# Nanobody design against a DeoR-like helix-turn-helix domain

A lone tyrosine, flanked by an aspartate and a glutamate on neighboring helical turns, marked this site on a DeoR-like helix-turn-helix domain-containing protein from Bacillaceae. The binder was a nanobody (VHH), numbered here sequentially rather than by an antibody scheme.

Target sequence: MSYPSETMLNRIKDIYLYLYENGSATTSELSEQFGLSDRTIQRDINVLQYNGLVESCRKGEWTTTDKKVKIPKNI

Starting nanobody: QVQLVESGGGVVQAGGSLRLSCAASGSDYRIFKMAWYRQAPGNVRRLVAAIYRYNSGANYEDSVRGRFTISRDNAENTVSLQMNSLKPEDTAIYYCNVGGRSISTGRFYDSWGQGTQVTVSS

Structure prediction before any mutation:
């Protein structure tokens, strides 16, 4: 098992927090907000989805689940 | 809210140069996007250039690529736009845009400067 880079972890955390604060976002909206390709956004979303943290509320649109997580805000 | 201080606008002859600067004041935030937009009379505000935290490159509107350079200064809280080979069509109000997150609260924000006029005379 390889560990993701600290930059990748911070990016994924920031995407999660963005969804949490804004309710939902499309892949295109996330791509525009973070300046990342759709592929990179989808990869990050897959990590969050695998961990039960986000789900699709409609095609191409993502929202956080009710799963309770503790994410350090100061990183 | 982050406070933005823009500088560097003005009047210049075609072929000339200007450097715009925008400083984000305060220390309780992580910035993910620093960008310049412009709005010419009768048109919508359009992206000119952007730098993103998680992307090593800069994005440019096609009409300015090769002439304008966006950069971050020390502490990553200041963004500049070096504008070379200016043309009358570059005349617009230029707006600084900063997207980020408060470190202490986690709240996201999308902040805009008041705008600075750039006028390029022939």
């Amino acid at each position: 098992m390889s560990y993701p880079s600290e930059t990748m972890l911070n990016r994924i955390k920031d995407i999660y927090l963005y969804l949490y604060e804004n309710g939902s976002a499309t892949t295109s909206e996330l791509s525009e907000q973070f300046g990342l390709s759709d592929r990179t956004i989808q990869r990050d979303i897959n990590v969050l989805q695998y961990n039960g943290l986000v789900e699709s509320c409609r095609k191409g649109e993502w929202t956080t689940t009710d799963k309770k997580v503790k994410i350090p805000k100061n990183i | 809210q982050v406070q933005l201080v823009e500088s560097g606008g003005g009047v210049v002859q075609a072929g000339g140069s200007l450097r715009l600067s925008c400083a984000a004041s305060g220390s309780d935030y992580r910035i993910f996007k620093m960008a310049w937009y412009r709005q010419a009379p009768g048109n919508v505000r359009r992206l000119v250039a952007a730098i993103y935290r998680y992307n090593s490159g800069a994005n440019y509107e096609d009409s300015v690529r090769g002439r304008f350079t966006i950069s971050r200064d020390n502490a990553e809280n200041t963004v500049s736009l070096q504008m070379n080979s200016l043309k009358p069509e570059d005349t617009a109000i230029y707006y600084c845009n900063v997207g980020g997150r408060s470190i202490s609260t986690g709240r996201f924000y999308d902040s805009w400067g008041q705008g600075t006029q750039v006028t390029v005379s022939s």

All structures and binding outcomes were in silico predictions from a modelled interface, not measurements. Each mutant was built on and compared with the baseline, the best design up to that point. The first baseline was the starting nanobody, which could not be placed on the target with confidence.

## 1. Tyr52Ser and Asn55His

With Tyr52Ser and Asn55His in CDR2, the mutant ranked worse. One edit removed an aromatic ring and the other replaced an amide with imidazole, but neither design had a reliable pose to explain the loss.

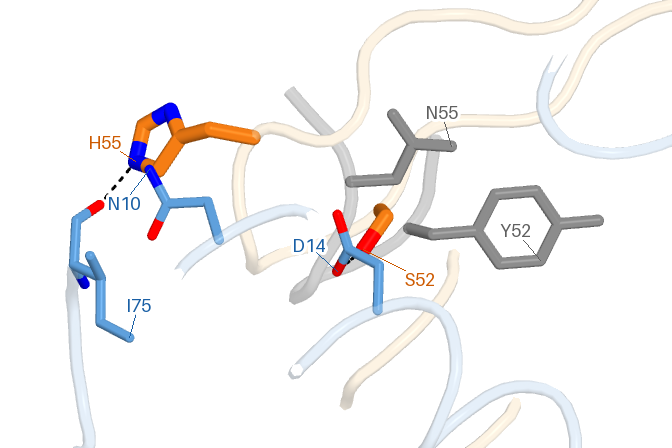
Tyr52Ser and Asn55His near target Asn10, Asp14 and Ile75, with the old binder laid onto the new pose (old side chains gray, new ones orange, target residues blue). Each close-up shows one of several predicted models, with close polar atoms joined by dashes; the description keeps to bonds found in a majority of the models.

## 2. Asn55Gln and Phe108Glu

Pairing Asn55Gln in CDR2 with Phe108Glu in CDR3 decreased predicted affinity. The pose remained uncertain. An added negative charge may have been a poor match for a site containing target Asp14 and Glu21.

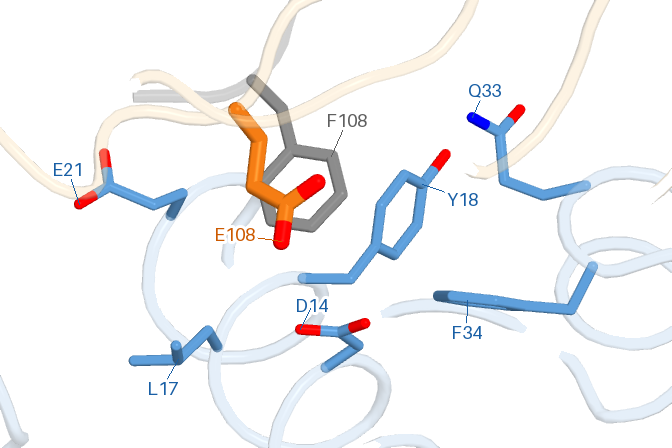
Phe108Glu with target Asp14, Leu17, Tyr18, Glu21, Gln33 and Phe34.

## 3. Tyr54Phe and Ser104Asn

Tyr54Phe in CDR2 and Ser104Asn in CDR3 made a poorer predicted binder. Each edit removed a hydroxyl, though with no trustworthy pose the loss could not be traced to a particular hydrogen bond.

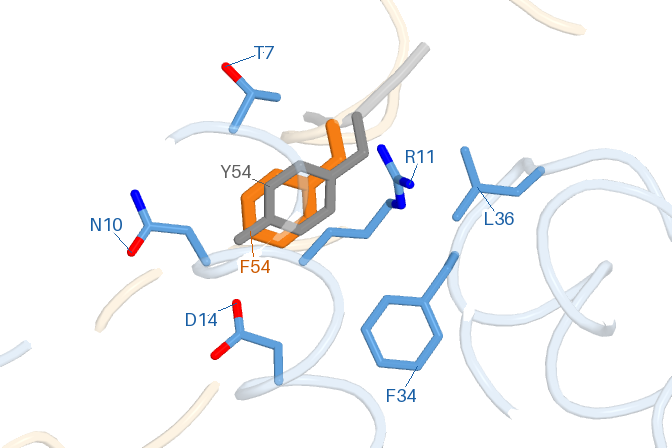
Tyr54Phe with target Thr7, Asn10, Arg11, Asp14, Phe34 and Leu36.

## 4. Tyr52Phe

Tyr52Phe alone left predicted affinity about the same. The model did now place the binder, with the CDR2 ring against target Gln33, Phe34 and Gly35. The hydroxyl seemed dispensable in this background, but the edit was not kept.

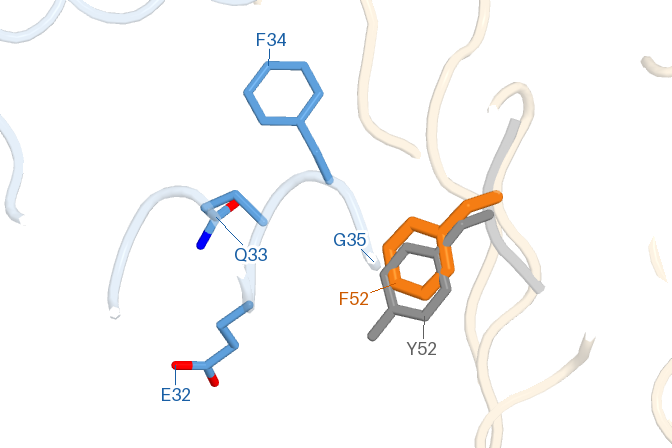
Tyr52Phe with target Glu32, Gln33, Phe34 and Gly35.

## 5. Asn55Gln

On its own, Asn55Gln ranked about level with the baseline and was not retained. Lengthening the CDR2 amide by one carbon left the pose unresolved. This neutral result pointed to Phe108Glu as the likely liability in mutant 2.

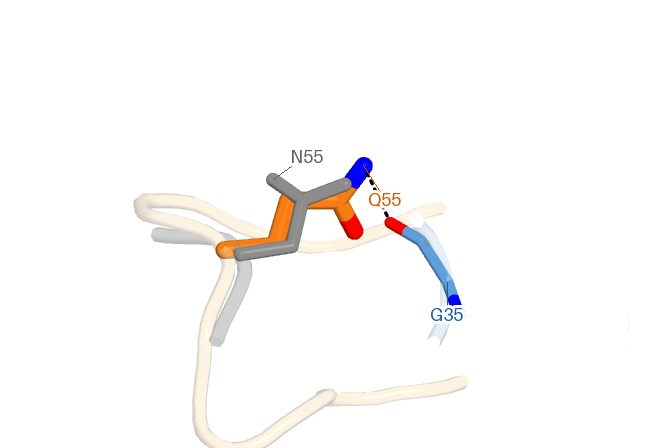
Asn55Gln with target Gly35.

## 6. Tyr52Phe and Arg101Tyr

Combining Tyr52Phe with Arg101Tyr in CDR3 was computed to be unfavorable, and gave no dependable pose. Since Tyr52Phe alone had been neutral, the arginine's replacement was the likelier cause, perhaps because it removed a positive charge suited to the site's acidic residues.

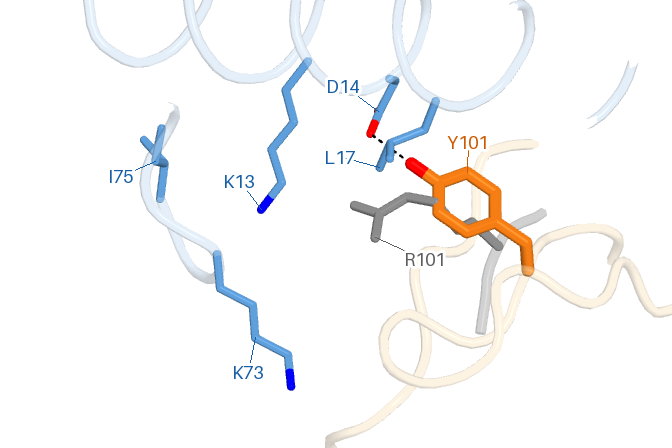
Arg101Tyr with target Lys13, Asp14, Leu17, Lys73 and Ile75.

## 7. Phe32Ala and Ser104Thr

The mutant carrying Phe32Ala in CDR1 and Ser104Thr in CDR3 ranked worse. Cutting a ring back to a methyl group was the larger chemical change, but the edits came together and no reliable contacts distinguished them.

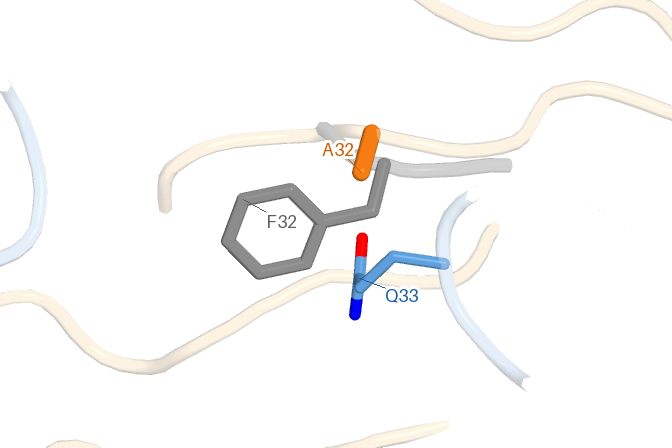
Phe32Ala near target Gln33, with the old binder laid onto the new pose.

## 8. Asn55Gln and Phe108His

Asn55Gln together with Phe108His increased predicted affinity, and this mutant became the baseline. The binder now had a defined pose. Gln55 hydrogen-bonded to the backbone of target Gly35, while His108 in CDR3 lay against target Tyr18 and hydrogen-bonded to Gln33.

Because Asn55Gln alone had been neutral, the histidine appeared to make the difference, possibly with the glutamine's help. Imidazole offers both a flat ring and polar nitrogens, a combination that phenylalanine and glutamate each lack.

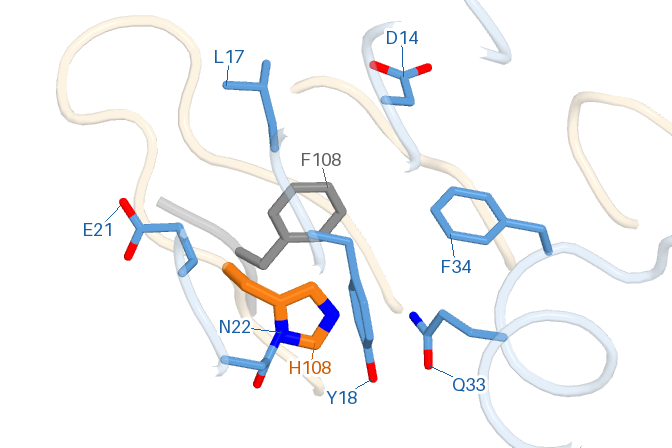
Phe108His with target Asp14, Leu17, Tyr18, Glu21, Asn22, Gln33 and Phe34.

## 9. Arg30Gln and Gly99Leu

Arg30Gln in CDR1 with Gly99Leu in CDR3 ranked far worse. In the baseline, Arg30 had rested against target Asp14 in a salt bridge, and Gly99 had only grazed Gln33. The mutant had no credible pose. Neutral glutamine could not preserve the salt bridge, a plausible cause, although the leucine's effect was not isolated.

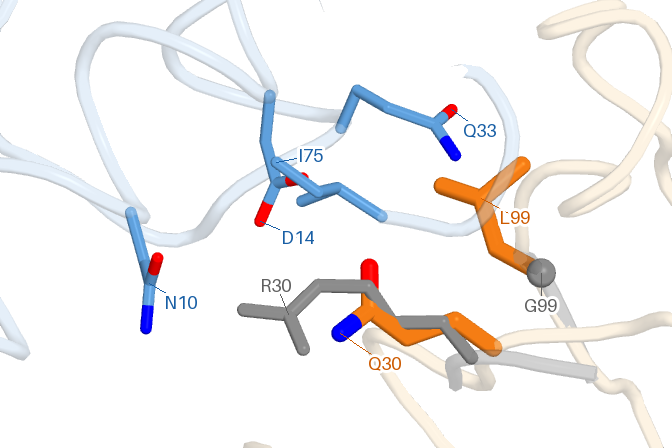
Gly99Leu and Arg30Gln laid onto the baseline pose, with target Asn10, Asp14, Gln33 and Ile75.

## 10. Ile103Leu and Arg107His

The CDR3 edits Ile103Leu and Arg107His were expected to enhance affinity, and both were carried forward. Position 103 stayed peripheral, brushing target Asn74 instead of Lys73. Arg107 had hardly reached target Glu21, whereas His107 hydrogen-bonded to it.

Neighboring His108 gave up its bond to target Gln33 and engaged Glu21 through both backbone and side chain. Better hydrogen bonding around that carboxylate may explain the gain, though neither edit was tested alone.

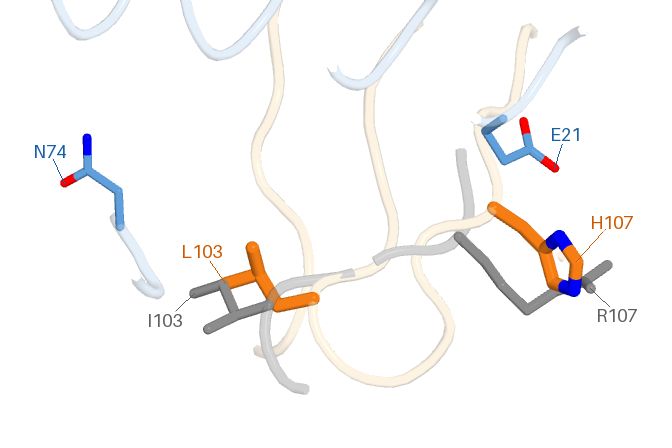
Ile103Leu and Arg107His with target Glu21 and Asn74.

## 11. Gly100Ala and Leu103Asp

Predicted affinity fell sharply with Gly100Ala and Leu103Asp in CDR3. Gly100 had made no consistent target contact and Leu103 had only skimmed Asn74, so the old contacts did not explain why the pose became uncertain. The loop may have needed glycine's flexibility or tolerated the new charge poorly.

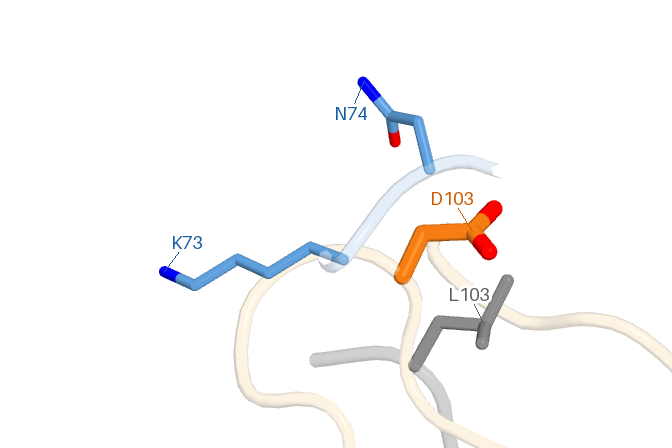
Leu103Asp with target Lys73 and Asn74.

## 12. Arg30Ala and Tyr54Leu

Arg30Ala and Tyr54Leu produced a much poorer predicted binder. Arg30 had formed its salt bridge with target Asp14 and also touched Ile75. Tyr54 had lain along target Thr7, Arg11 and Asp14, hydrogen-bonding to Asp14 and the backbone of Asn10 and Arg11.

The mutant could no longer be placed reliably. Alanine and leucine have no polar side-chain groups, so either edit could have weakened the hold on this helix.

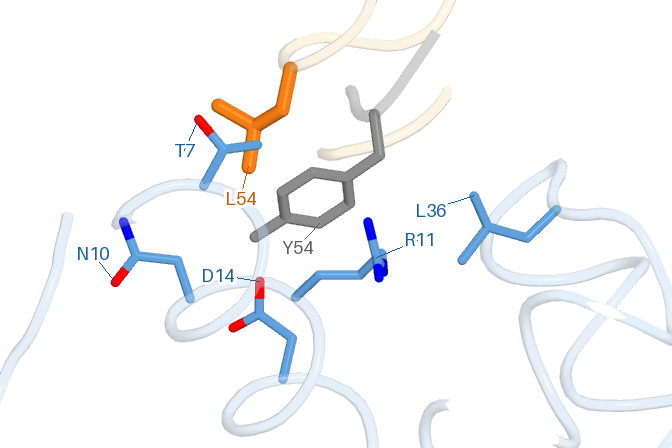
Tyr54Leu laid onto the baseline pose, with target Thr7, Asn10, Arg11, Asp14 and Leu36.

## 13. Phe32Arg and Tyr52Trp

Phe32Arg with Tyr52Trp was computed to be strongly unfavorable. Phe32 had sat against target Asp14 and Phe34, and Tyr52 against Phe34 and Gly35. No convincing pose survived. Arginine may have been a poor substitute for the ring beside Phe34, or tryptophan too bulky at position 52.

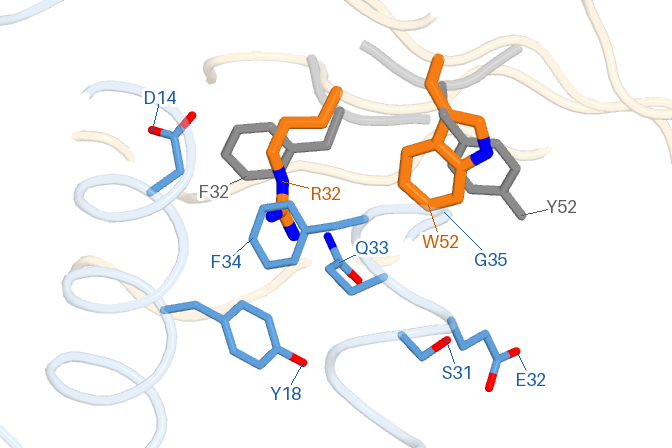
Tyr52Trp and Phe32Arg laid onto the baseline pose, with target Asp14, Tyr18, Ser31, Glu32, Gln33, Phe34 and Gly35.

## 14. Tyr52Asn and Arg101Ser

Introducing Tyr52Asn and Arg101Ser greatly decreased predicted affinity. The first removed the ring covering target Phe34 and Gly35, and the second removed a CDR3 salt bridge to Asp14. Small polar side chains could probably fill neither role, and the pose was no longer well defined.

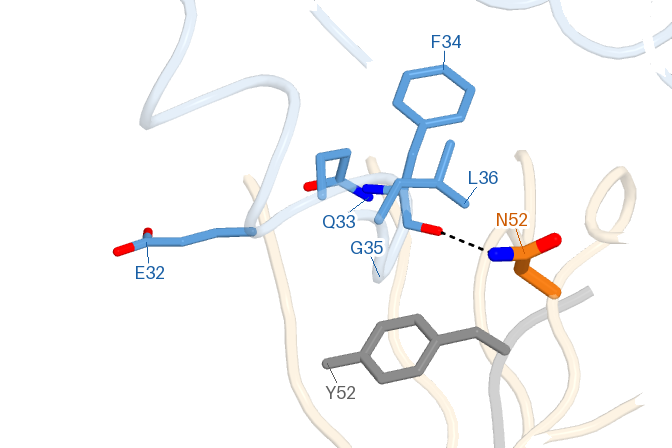
Tyr52Asn with target Glu32, Gln33, Phe34, Gly35 and Leu36.

## 15. Phe32Leu

Phe32Leu by itself ranked far worse. Where the CDR1 ring had met target Asp14 and Phe34, the mutant had no secure placement. Leucine is also hydrophobic, so this single edit suggested that the position needed the size and flat face of an aromatic ring.

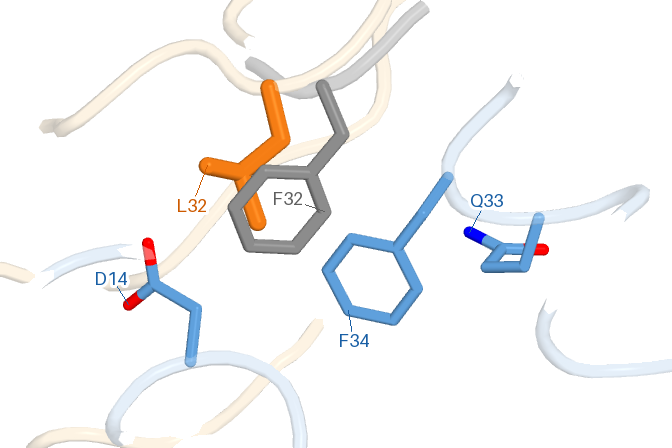
Phe32Leu with target Asp14, Gln33 and Phe34.

## 16. Arg30His and Phe32Trp

The CDR1 pair Arg30His and Phe32Trp was expected to reduce affinity. Trp32 kept the contacts with target Asp14 and Phe34. His30 still touched Asp14, but traded the salt bridge for a hydrogen bond and no longer reached Ile75.

Elsewhere, Tyr52 gained a hydrogen bond to the backbone of target Glu32 and Tyr54 settled against Asn10, while His108 lost its bonds to Glu21. The losses at the acidic residues may have outweighed those gains.

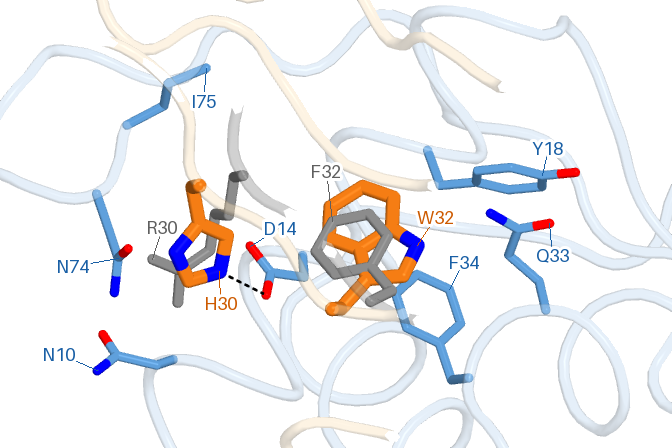
Phe32Trp and Arg30His with target Asn10, Asp14, Tyr18, Gln33, Phe34, Asn74 and Ile75.

## 17. Gly99Phe

Gly99Phe gave a much better predicted binder and became the baseline. Glycine had made no lasting contact, whereas the new CDR3 ring nestled against target Tyr18, Gln33 and Phe34. Tyr52 also gained contact with Gln33 and a hydrogen bond to the Glu32 backbone, and His108 reached target Leu17.

The ring probably filled vacant space beside the target's aromatic side chains. Leucine here had been part of a large loss in mutant 9, but that design also lacked Arg30.

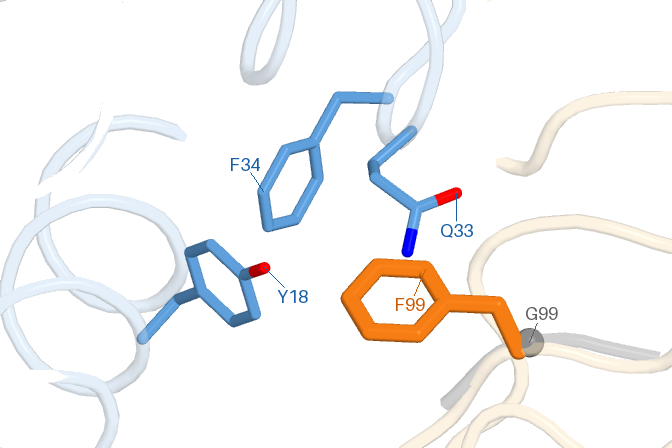
Gly99Phe with target Tyr18, Gln33 and Phe34.

## 18. Arg30Lys and Phe32Tyr

Arg30Lys and Phe32Tyr made no appreciable difference to predicted affinity and were not adopted. Lys30 preserved the salt bridge to target Asp14 and touched Ile75. Tyr32 kept the ring's contacts with Asp14 and Phe34 and added a hydrogen bond to Asp14.

Tyr54 and Arg101 gained packing against target Asp14 and Leu17, respectively. However, Lys30 and Arg101 both lay near target Lys13, where repulsion may have offset the new contacts.

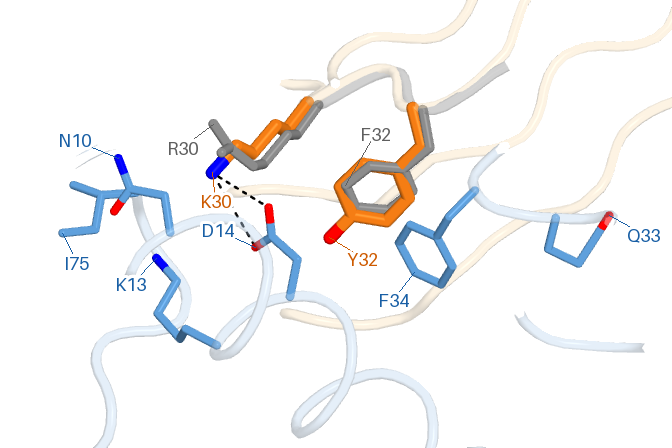
Arg30Lys and Phe32Tyr with target Asn10, Lys13, Asp14, Gln33, Phe34 and Ile75.

## The resulting design

Mutant 17 was the best overall, carrying Asn55Gln, Gly99Phe, Ile103Leu, Arg107His and Phe108His. It ranked far better than the start and had a confidently predicted interface.

Final sequence: QVQLVESGGGVVQAGGSLRLSCAASGSDYRIFKMAWYRQAPGNVRRLVAAIYRYQSGANYEDSVRGRFTISRDNAENTVSLQMNSLKPEDTAIYYCNVFGRSLSTGHHYDSWGQGTQVTVSS

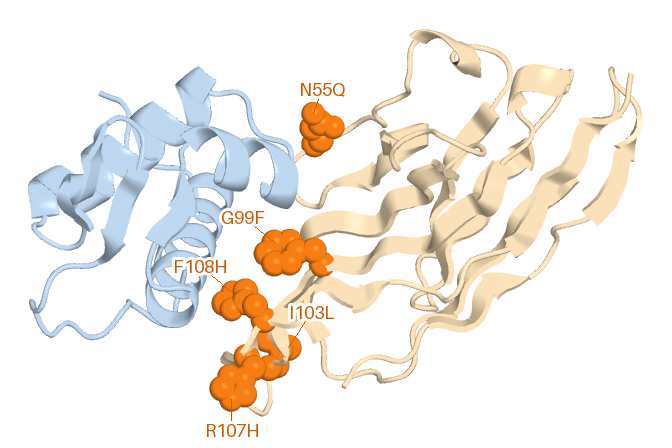
The whole final complex, with the target pale blue, the binder pale orange and side chains that differ from the start as orange spheres.

## What the target wants from a binder

The predictions favored positive charge and hydrogen bonding around target Asp14, supplied by binder Arg30, Arg101 and Tyr54. Lysine at position 30 was tolerated alongside Tyr32. Tyr54 also anchored the binder against target Thr7, Asn10 and Arg11.

Around target Phe34, they favored aromatic rings at binder positions 32, 52 and 99. The evidence was clearest for keeping a ring at 32 and for adding Phe99, which also met target Tyr18. Histidines at 107 and 108 suited target Glu21, with His108 also covering Leu17 and Tyr18. Binder Gln55 and Asp110 added hydrogen bonds to the target's Gly35 backbone and Gln33, respectively.

The predictions argued against leucine at position 32. On less direct evidence from paired edits, they also disfavored removing the charge at 30 or 101, replacing Tyr54, putting small residues or tryptophan at 52, placing glutamate at 108, and combining Ala100 with Asp103. Positive charges aimed at target Asp14 may also need to stay clear of its neighbor Lys13.